# Reading side-chain swaps in a minibinder interface

The target is the peptidase S11 D-Ala-D-Ala carboxypeptidase A C-terminal domain-containing protein from a Clostridiales bacterium.

Target sequence: MKTGYTDKAGICLVSTMPVKGNGIDYRLIGIILGAQTHEDRINKTIELLEYGKNNFIKLKLTDVSEAVDKVYISNSKSGKVNVYPASEFNKIIKTQDFVTTKITYNETVKAPLSKGEKIGTISILVNGEEIGQVDATVNENIEKANILVRIVRAFINLF

Starting minibinder: DEEDEELFEEIIEQLEKYEELSEDGNPMMVLIVIEDEDLRELAEKIAEYVKKNLKKISKVTVINA

Predicted starting complex, target first:
């Protein structure tokens, strides 16, 4: 949509289109500042919107249904337990961006744990820069091991 | 200057209109292309305003032609 023209600013346009069918849907807004002609403005708008569509994607970077780690939980019946993000984290990134996650656990994590209890923090990094955090959690109650099981485990660890 | 301020206000008004008319809560991304380097300060002013004030716009990128 054309917004205005001045001698200094040249021809400017604000335009928009939906981006669908690749990643999570989002809306792209293009702004051209200083086009030389009205025809150039139209052509540059098409190029800008196609550039955006081809170079940016909205992704689910954490998913509550996907385990991100498996760790021993002290005093637990289970021993090893899957760790999940407590919430979904979505972000528009460049298609060539490198995404990593890092988990930092609370100083003490031991049974019993309730479903959904925070046991740490998941940091989301894009090209090595942290862009957000979500809680690390368990998706089921983690019960305490009985006294006999804990004694046996302690004895094994000594040897 | 005065022409830059008029253009700034017009562009922001249009972005606010797009934000109000978004009914599905989809996040938006703004791309700003500078065809004339004299307009870089205007482009950066727009980007800063959007980052601070337009919550549904989750990413703003300024690019040179």
């Amino acid at each position: 949509m054309k917004t205005g023209y001045t001698d200094k600013a040249g021809i400017c346009l604000v335009s928009t289109m939906p981006v669908k069918g690749n990643g999570i849907d989002y809306r792209l807004i293009g702004i051209i500042l200083g086009a030389q002609t009205h025809e150039d403005r139209i052509n540059k708008t098409i190029e800008l919107l196609e550039y955006g569509k081809n170079n940016f994607i909205k992704l689910k970077l954490t998913d509550v249904s996907e385990a991100v780690d498996k760790v021993y939980i002290s005093n637990s019946k289970s021993g090893k337990v899957n760790v999940y993000p407590a919430s979904e984290f979505n972000k528009i990134i460049k298609t060539q961006d490198f995404v990593t996650t890092k988990i930092t656990y609370n100083e003490t994590v031991k049974a019993p744990l309730s479903k959904g209890e925070k046991i740490g923090t998941i940091s989301i990094l894009v090209n090595g820069e942290e862009i957000g955090q979500v809680d690390a959690t368990v998706n089921e109650n983690i019960e305490k091991a009985n006294i006999l099981v804990r004694i046996v485990r302690a004895f094994i660890n000594l040897f | 200057d005065e022409e830059d301020e008029e253009l700034f206000e017009e562009i922001i008004e249009q972005l606010e209109k797009y934000e109000e008319l978004s009914e599905d809560g989809n996040p938006m991304m703004v791309l700003i292309v500078i065809e004339d380097e004299d307009l870089r300060e205007l482009a950066e002013k727009i980007a800063e305003y959007v980052k601070k004030n337009l919550k549904k716009i989750s990413k703003v990128t300024v690019i040179n032609a």

Every structure and every effect on binding below is a computed estimate, not a measurement.

## Design 1

Swap the binder's Gln14 to Trp, Met29 to Leu and Ile46 to Val: the prediction is a probably neutral change. The starting design remains the baseline, the best so far and the one each new design is made from.

On the first helix, Trp14 keeps the contact with target Val14 and adds target Lys2. On the first strand, Leu29 sits where methionine does, against the target's hydrophobic cluster of Tyr26, Leu28, Phe56 and Ile92. Position 46, on the second helix, only grazes the target either way.

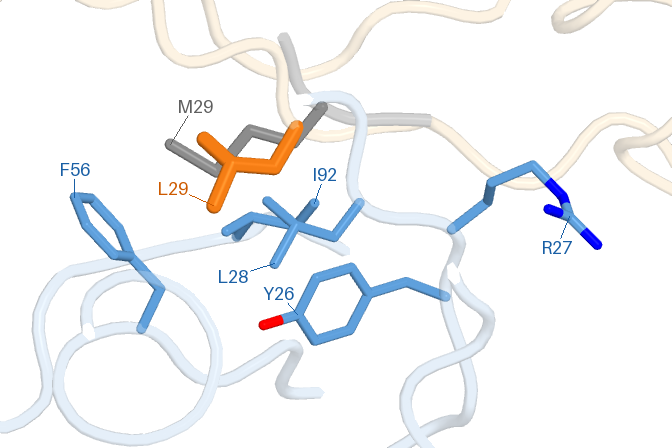
Met29 to Leu is shown by target Tyr26, Leu28, Phe56 and Ile92, with the old side chain gray, the new one orange and target residues blue. Throughout, dashed lines are the polar contacts of just the one model drawn; only those that persist from model to model count as bonds in the text.

## Design 2

With Glu3 to Gln and Pro27 to Trp, the modelled binder may well hold the target as tightly as the baseline, which stays.

Uncharged Gln3 draws away from target Lys8, and binder Asp4 loses its salt bridge to that lysine. In the loop before the first strand, Trp27 repeats proline's contact with target Lys58, so its large ring finds no new partner.

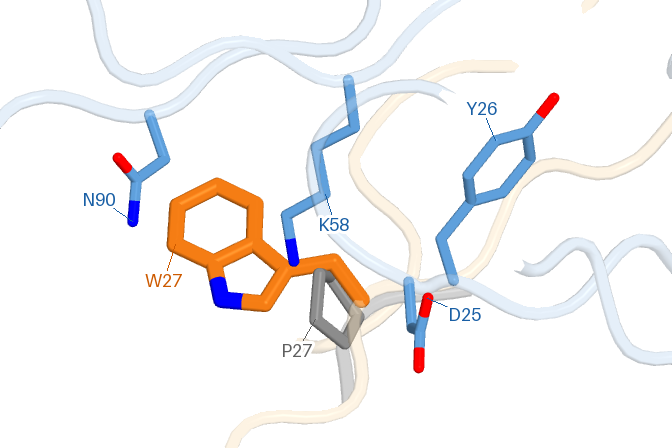
Pro27 to Trp appears beside target Tyr26 and Lys58.

## Design 3

Set against the baseline, the design with Tyr18 to Ser, Met28 to Tyr and Glu35 to Asp is judged worse in predicted binding.

Tyr18 reaches from the first helix across target Val14, Thr16 and Ile29, all of which the small serine leaves. The shorter Asp35, in the loop after the first strand, loses target Ala35 and the salt bridge to target Lys44. Tyr28 keeps methionine's partners, making the other swaps likelier causes.

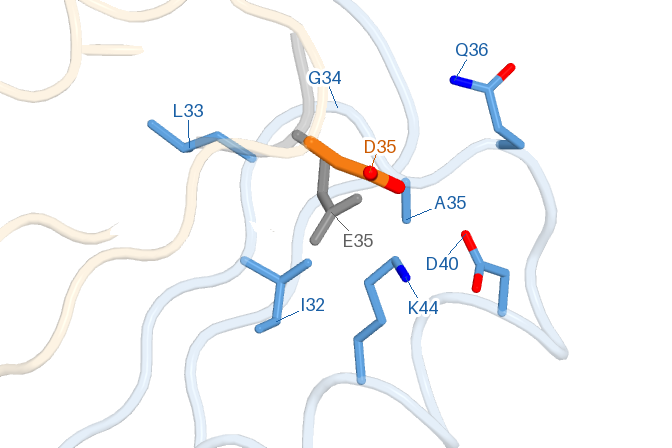
Glu35 to Asp is drawn with target Ala35, Asp40 and Lys44.

## Design 4

Swapping Leu7 to Phe and Met29 to Leu is expected to leave a weaker binder.

On the first helix, Phe7 adds target Thr6 and Leu33 to its contacts with Ala9 and Cys12, while Leu29 keeps the hydrophobic cluster. However, binder Met28 loses target Arg27, and binder Val30 loses target Ile31. The bulkier ring may gain its contacts at the expense of the strand's fit.

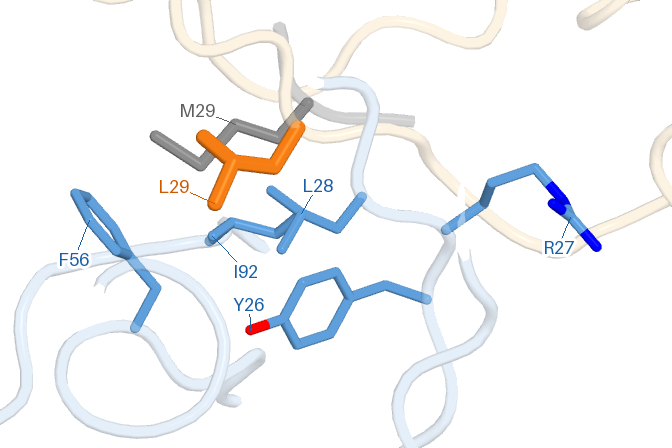
Met29 to Leu is seen among target Tyr26, Phe56 and Ile92.

## Design 5

Next to the baseline, the design with Met29 to Ile and Leu39 to Phe is predicted to bind worse.

Ile29 retains methionine's partners. In the loop after the strand, Phe39 keeps target Leu33 and trades Ala9 for Lys8, Ile11, Cys12 and Gly34. Binder Leu7 and Asp4 meanwhile stop packing against target Cys12 and Lys8, respectively, so the ring may be displacing its own neighbors.

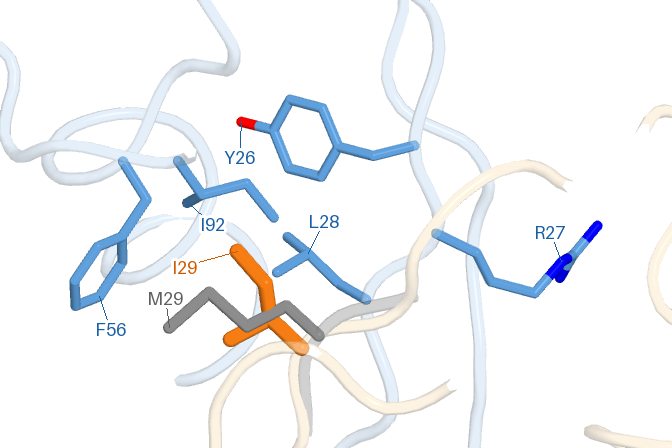
Met29 to Ile is shown with target Tyr26, Leu28 and Phe56.

## Design 6

Glu10 to Arg, Glu35 to Met and Ala43 to Lys together probably make no difference to predicted binding.

Met35 removes a negative charge near target Asp40 but gives up the salt bridge to target Lys44, effects that could cancel. The helix positions 10 and 43 have little or no target contact before or after. The baseline is unchanged.

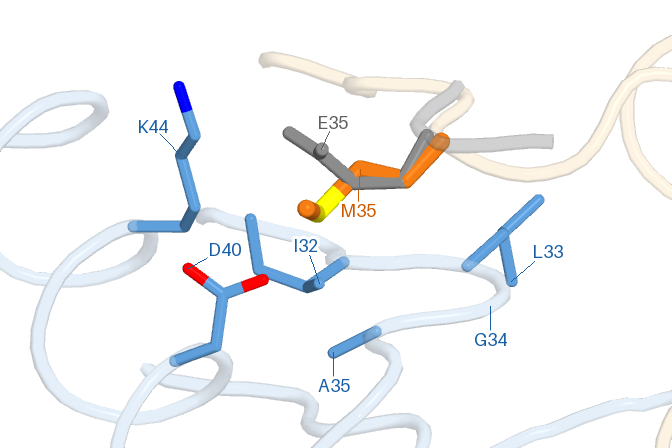
Glu35 to Met appears near target Asp40 and Lys44.

## Design 7

With Asn26 to Asp, Met29 to Trp and Ile63 to Leu, the modelled binder may well hold the target far less tightly than the baseline.

Trp29 loses target Tyr26, and binder Lys59 loses target Phe56, suggesting that the indole is too large for the cluster. Loop residue Asp26 also brings a negative charge to the fringe of target Asp25. On the second strand, Leu63 still rests against target Tyr51.

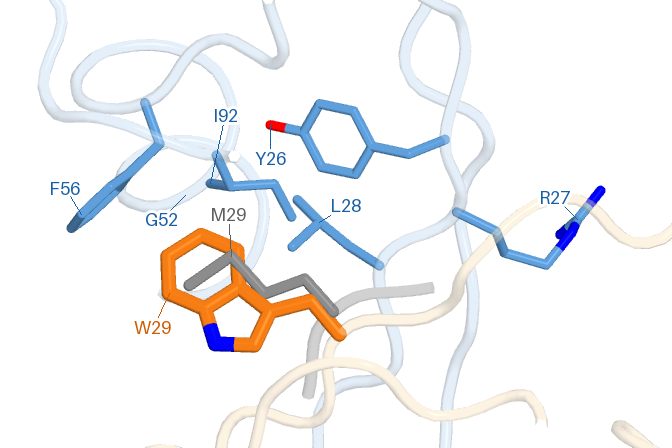
Met29 to Trp is drawn among target Tyr26, Phe56 and Ile92.

## Design 8

Compared with the baseline, the design with Asp4 to Met and Met29 to Val is judged much worse in computed binding.

Met4, early in the first helix, abandons target Lys8 and cannot replace aspartate's salt bridge. The shorter Val29 keeps its backbone hydrogen bonds to target Arg27 and Ile29 but misses target Phe56 here. Either loss could matter, and this pairing cannot separate them.

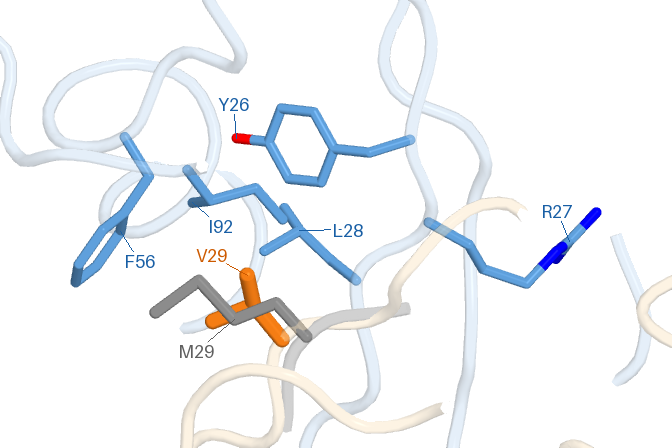
Met29 to Val is seen beside target Leu28, Phe56 and Ile92.

## Design 9

Swapping Glu10 to Lys, Met29 to Val and Val33 to Leu is expected to leave a stronger binder. All three swaps enter the baseline.

At the end of the first strand, binder Leu33 keeps valine's contacts with target Ile32 and Leu48, and its extra length reaches target Lys44, a plausible source of the gain. Lys10 has no lasting partner. Val29 now touches the whole cluster, including target Phe56, so design 8 does not rule valine out.

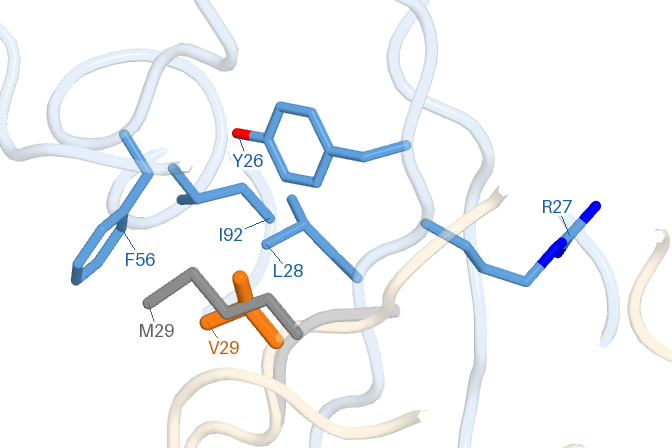
Met29 to Val is shown with target Tyr26, Phe56 and Ile92.

## Design 10

Beside the new baseline, the design with Gln14 to Lys and Pro27 to Asp is predicted to bind better. Both swaps are carried forward.

Asp27 preserves the backbone hydrogen bond to target Arg27 and the packing against target Lys58 and Ile92, and adds a salt bridge to Lys58. Lys14 lies on target Val14 just as glutamine does, so the new charge pair is the more apparent explanation.

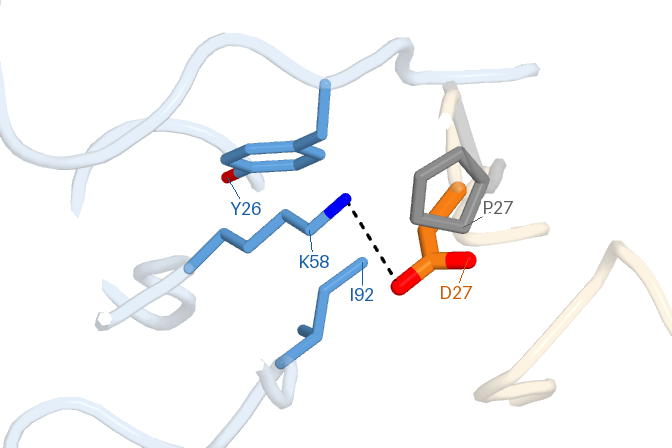
Pro27 to Asp appears beside target Lys58 and Ile92.

## Design 11

Swap Glu2 to Asp and Ile34 to Glu: the prediction is probably a worse binder.

The contacts do not explain this. Position 2 stays clear of the target, and position 34 only brushes target Leu33 in either form. Isoleucine generally suits a strand better than glutamate, so the cost may lie in the binder's own fold.

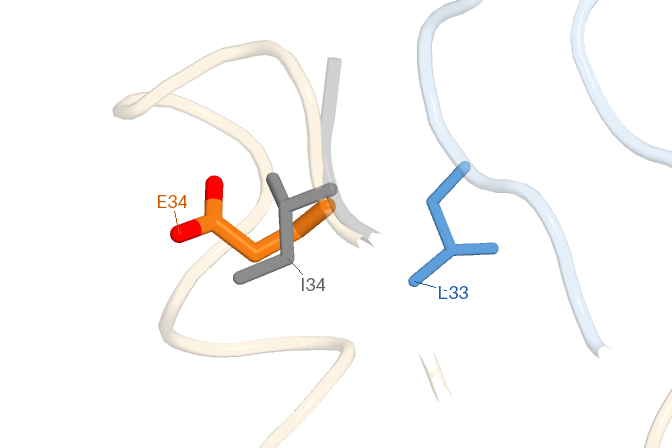
Ile34 to Glu is drawn with target Leu33.

## Design 12

With Glu3 to Phe and Asp27 to Glu, the design may well match the baseline's computed affinity, and neither swap is kept.

The longer Glu27 forms salt bridges with target Lys91 as well as Lys58, and hydrogen-bonds to the backbone of target Ile92. It loses the backbone bond to target Arg27, which may offset those gains. Phe3 gives up a marginal contact with target Lys8.

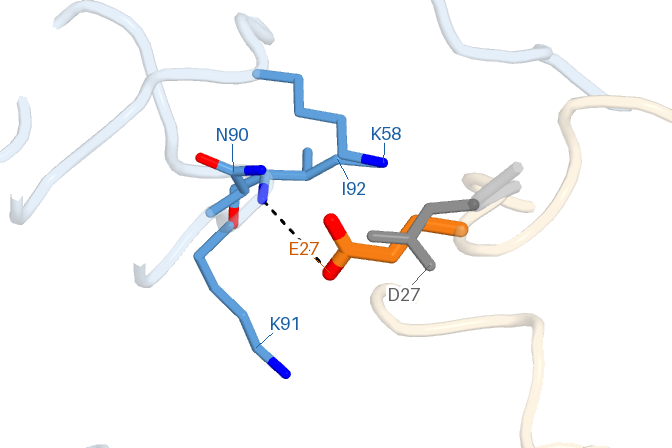
Asp27 to Glu is seen near target Lys58, Lys91 and Ile92.

## Design 13

Weighed against the baseline, the design with Asp27 to Leu and Leu39 to His comes out worse in predicted binding.

Leu27 retains the backbone bond to target Arg27 but loses target Lys58 and Ile92, salt bridge included. This supports a role for the acid, although His39 may share the blame by setting a more polar group against target Leu33.

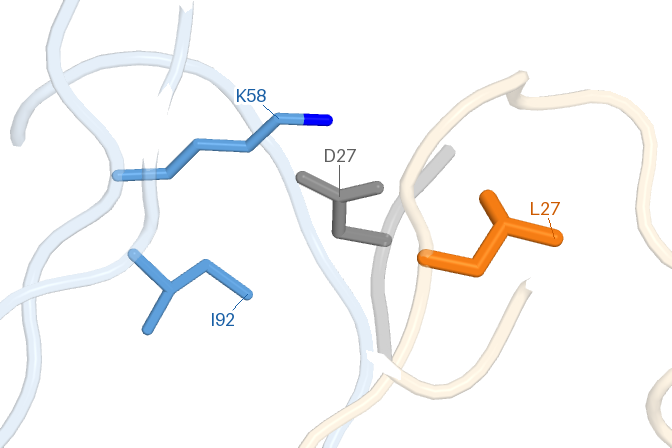
Asp27 to Leu is shown with target Lys58 and Ile92.

## Design 14

Swapping Glu3 to Asp and Leu42 to Arg is expected to leave an equally good binder, so the baseline stands.

Asp3 turns a glancing contact with target Lys8 into a salt bridge, while position 42 on the second helix stays off the target. A charge pair so near the binder's end may be too mobile or exposed to add much.

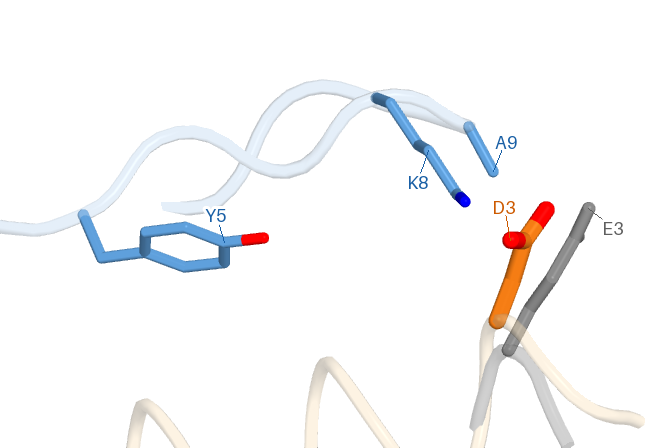
Glu3 to Asp appears near target Tyr5, Lys8 and Ala9.

## Design 15

Next to the baseline, the design with Glu2 to Tyr, Val29 to Leu and Ile32 to Ala is predicted to bind far worse.

Binder Ile32, on the first strand, lies against target Ile31 and Leu33, whereas alanine's methyl group scarcely reaches the former and misses the latter. Leu29 keeps valine's partners and Tyr2 has none, so a gap in the hydrophobic packing at position 32 is the leading suspect.

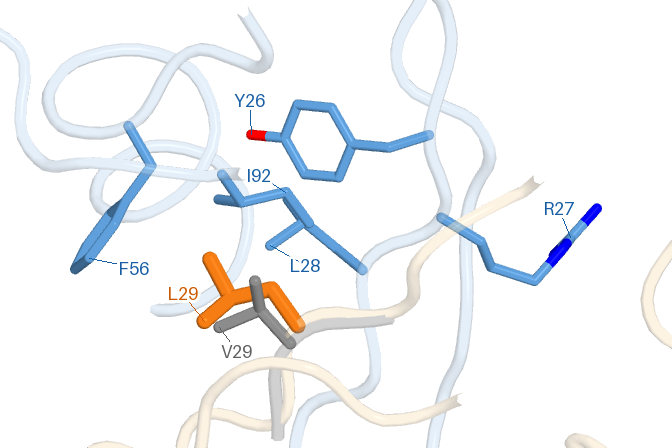
Val29 to Leu is drawn among target Tyr26, Phe56 and Ile92.

## Design 16

Leu15 to Tyr and Ile32 to Asn together probably make a much poorer binder, according to the prediction.

On the first helix, Tyr15 keeps target Ile29 but loses target Ile31. Asn32 stays against target Ile31 but loses target Leu33. Both swaps bring polar groups to an aliphatic surface whose side chains offer no hydrogen bonds, so either could be costly.

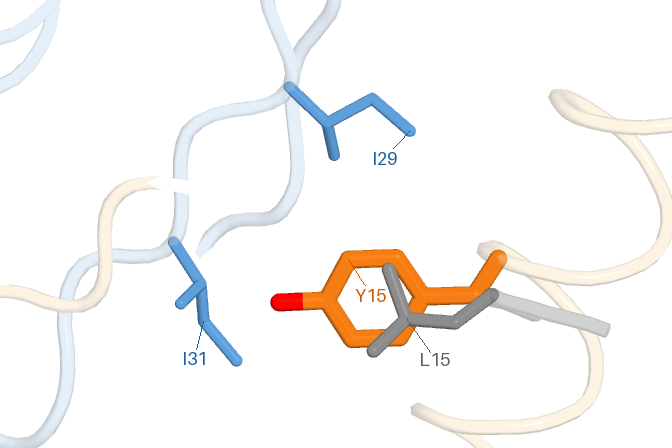
Leu15 to Tyr is seen with target Ile29 and Ile31.

## Design 17

With Glu6 to Tyr and Glu35 to Asp, the modelled binder may well hold on as tightly as the baseline, which is retained.

Position 6, on the first helix, does not engage the target. Asp35 makes a salt bridge to target Lys44 that Glu35 lacks in the current baseline, but it remains close to target Asp40. That repulsion may limit what either acid can contribute.

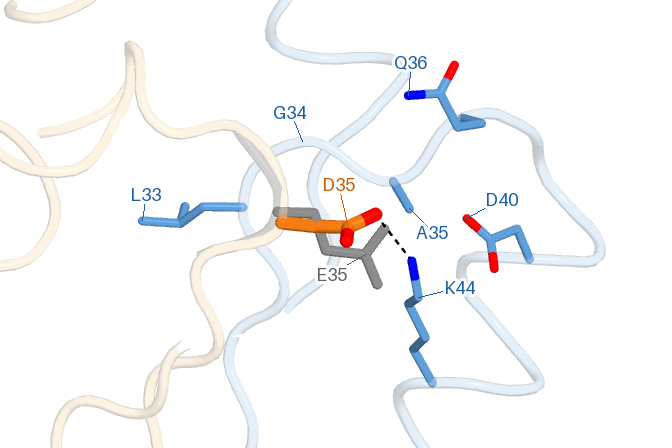
Glu35 to Asp is shown near target Asp40 and Lys44.

## Design 18

Compared with the baseline, the design with Met28 to Ser and Leu33 to Val is judged weaker in computed binding.

Both swaps shorten side chains on the first strand. Ser28 keeps target Arg27 but loses the hydrophobic target Ile29, and Val33 no longer reaches target Lys44. This agrees with the reading of design 9, though neither design isolates position 33.

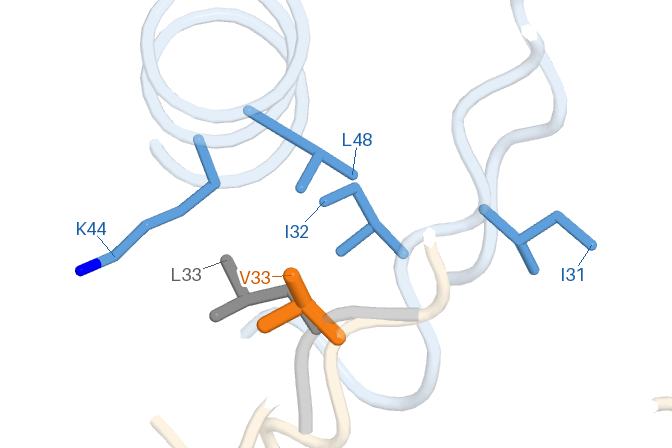
Leu33 to Val appears with target Ile32, Lys44 and Leu48.

## Design 19

Swapping Met28 to Ile and Glu35 to Met is expected to leave a stronger binder, and both swaps are kept.

Ile28 holds target Arg27 and Ile29 with a branched side chain well suited to a strand. Met35 keeps target Gly34, Ala35 and Lys44, adds target Ile32 and removes the like charge beside target Asp40. In the neutral design 6, Met35 misses Ile32 and costs a salt bridge, so its value may depend on the surrounding residues.

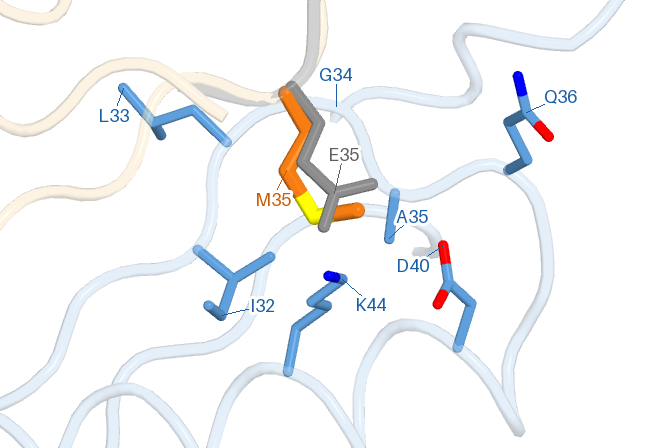
Glu35 to Met is drawn with target Ile32, Asp40 and Lys44.

## What this target wants from a binder

Design 19 is the best overall and is predicted to bind far better than the start. It carries Glu10 to Lys, Gln14 to Lys, Pro27 to Asp, Met28 to Ile, Met29 to Val, Val33 to Leu and Glu35 to Met.

Final sequence: DEEDEELFEKIIEKLEKYEELSEDGNDIVVLILIMDEDLRELAEKIAEYVKKNLKKISKVTVINA

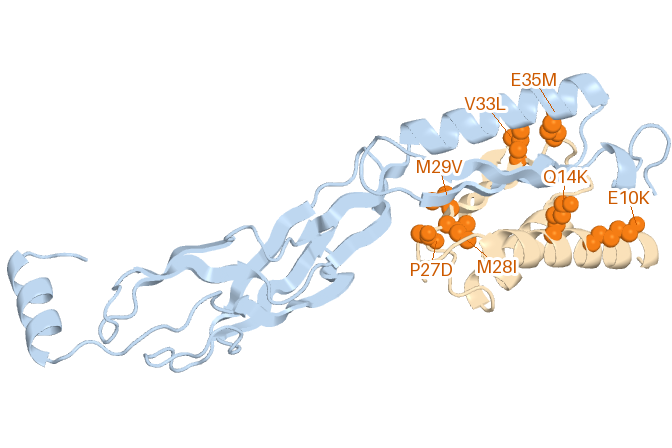
The final complex has the target in pale blue and the binder in pale orange, with side chains that differ from the start as orange spheres.

The predictions favor a binder whose residues 27 to 35 pair, backbone to backbone, with the target strand from Arg27 to Leu33. Since the swaps come in groups, the preferences at single positions are inferences. On one face, binder Ile11, Leu15, Tyr18, Ile28 and Ile32 cover target Val14, Ile29, Ile31 and Leu33, a surface that calls for sizeable hydrophobic side chains. On the other, valine or methionine at binder position 29 fits the cluster around target Phe56, and leucine at 33 spans target Ile32, Lys44 and Leu48.

At the strand's ends, the predictions favor an acid at binder position 27 near target Lys58, although the final model shows only packing there, and an uncharged methionine at 35 near target Asp40. They disfavor small or polar replacements at 18, 28 and 32, and bulky aromatic rings at 7, 15, 29 and 39, even where a ring adds contacts.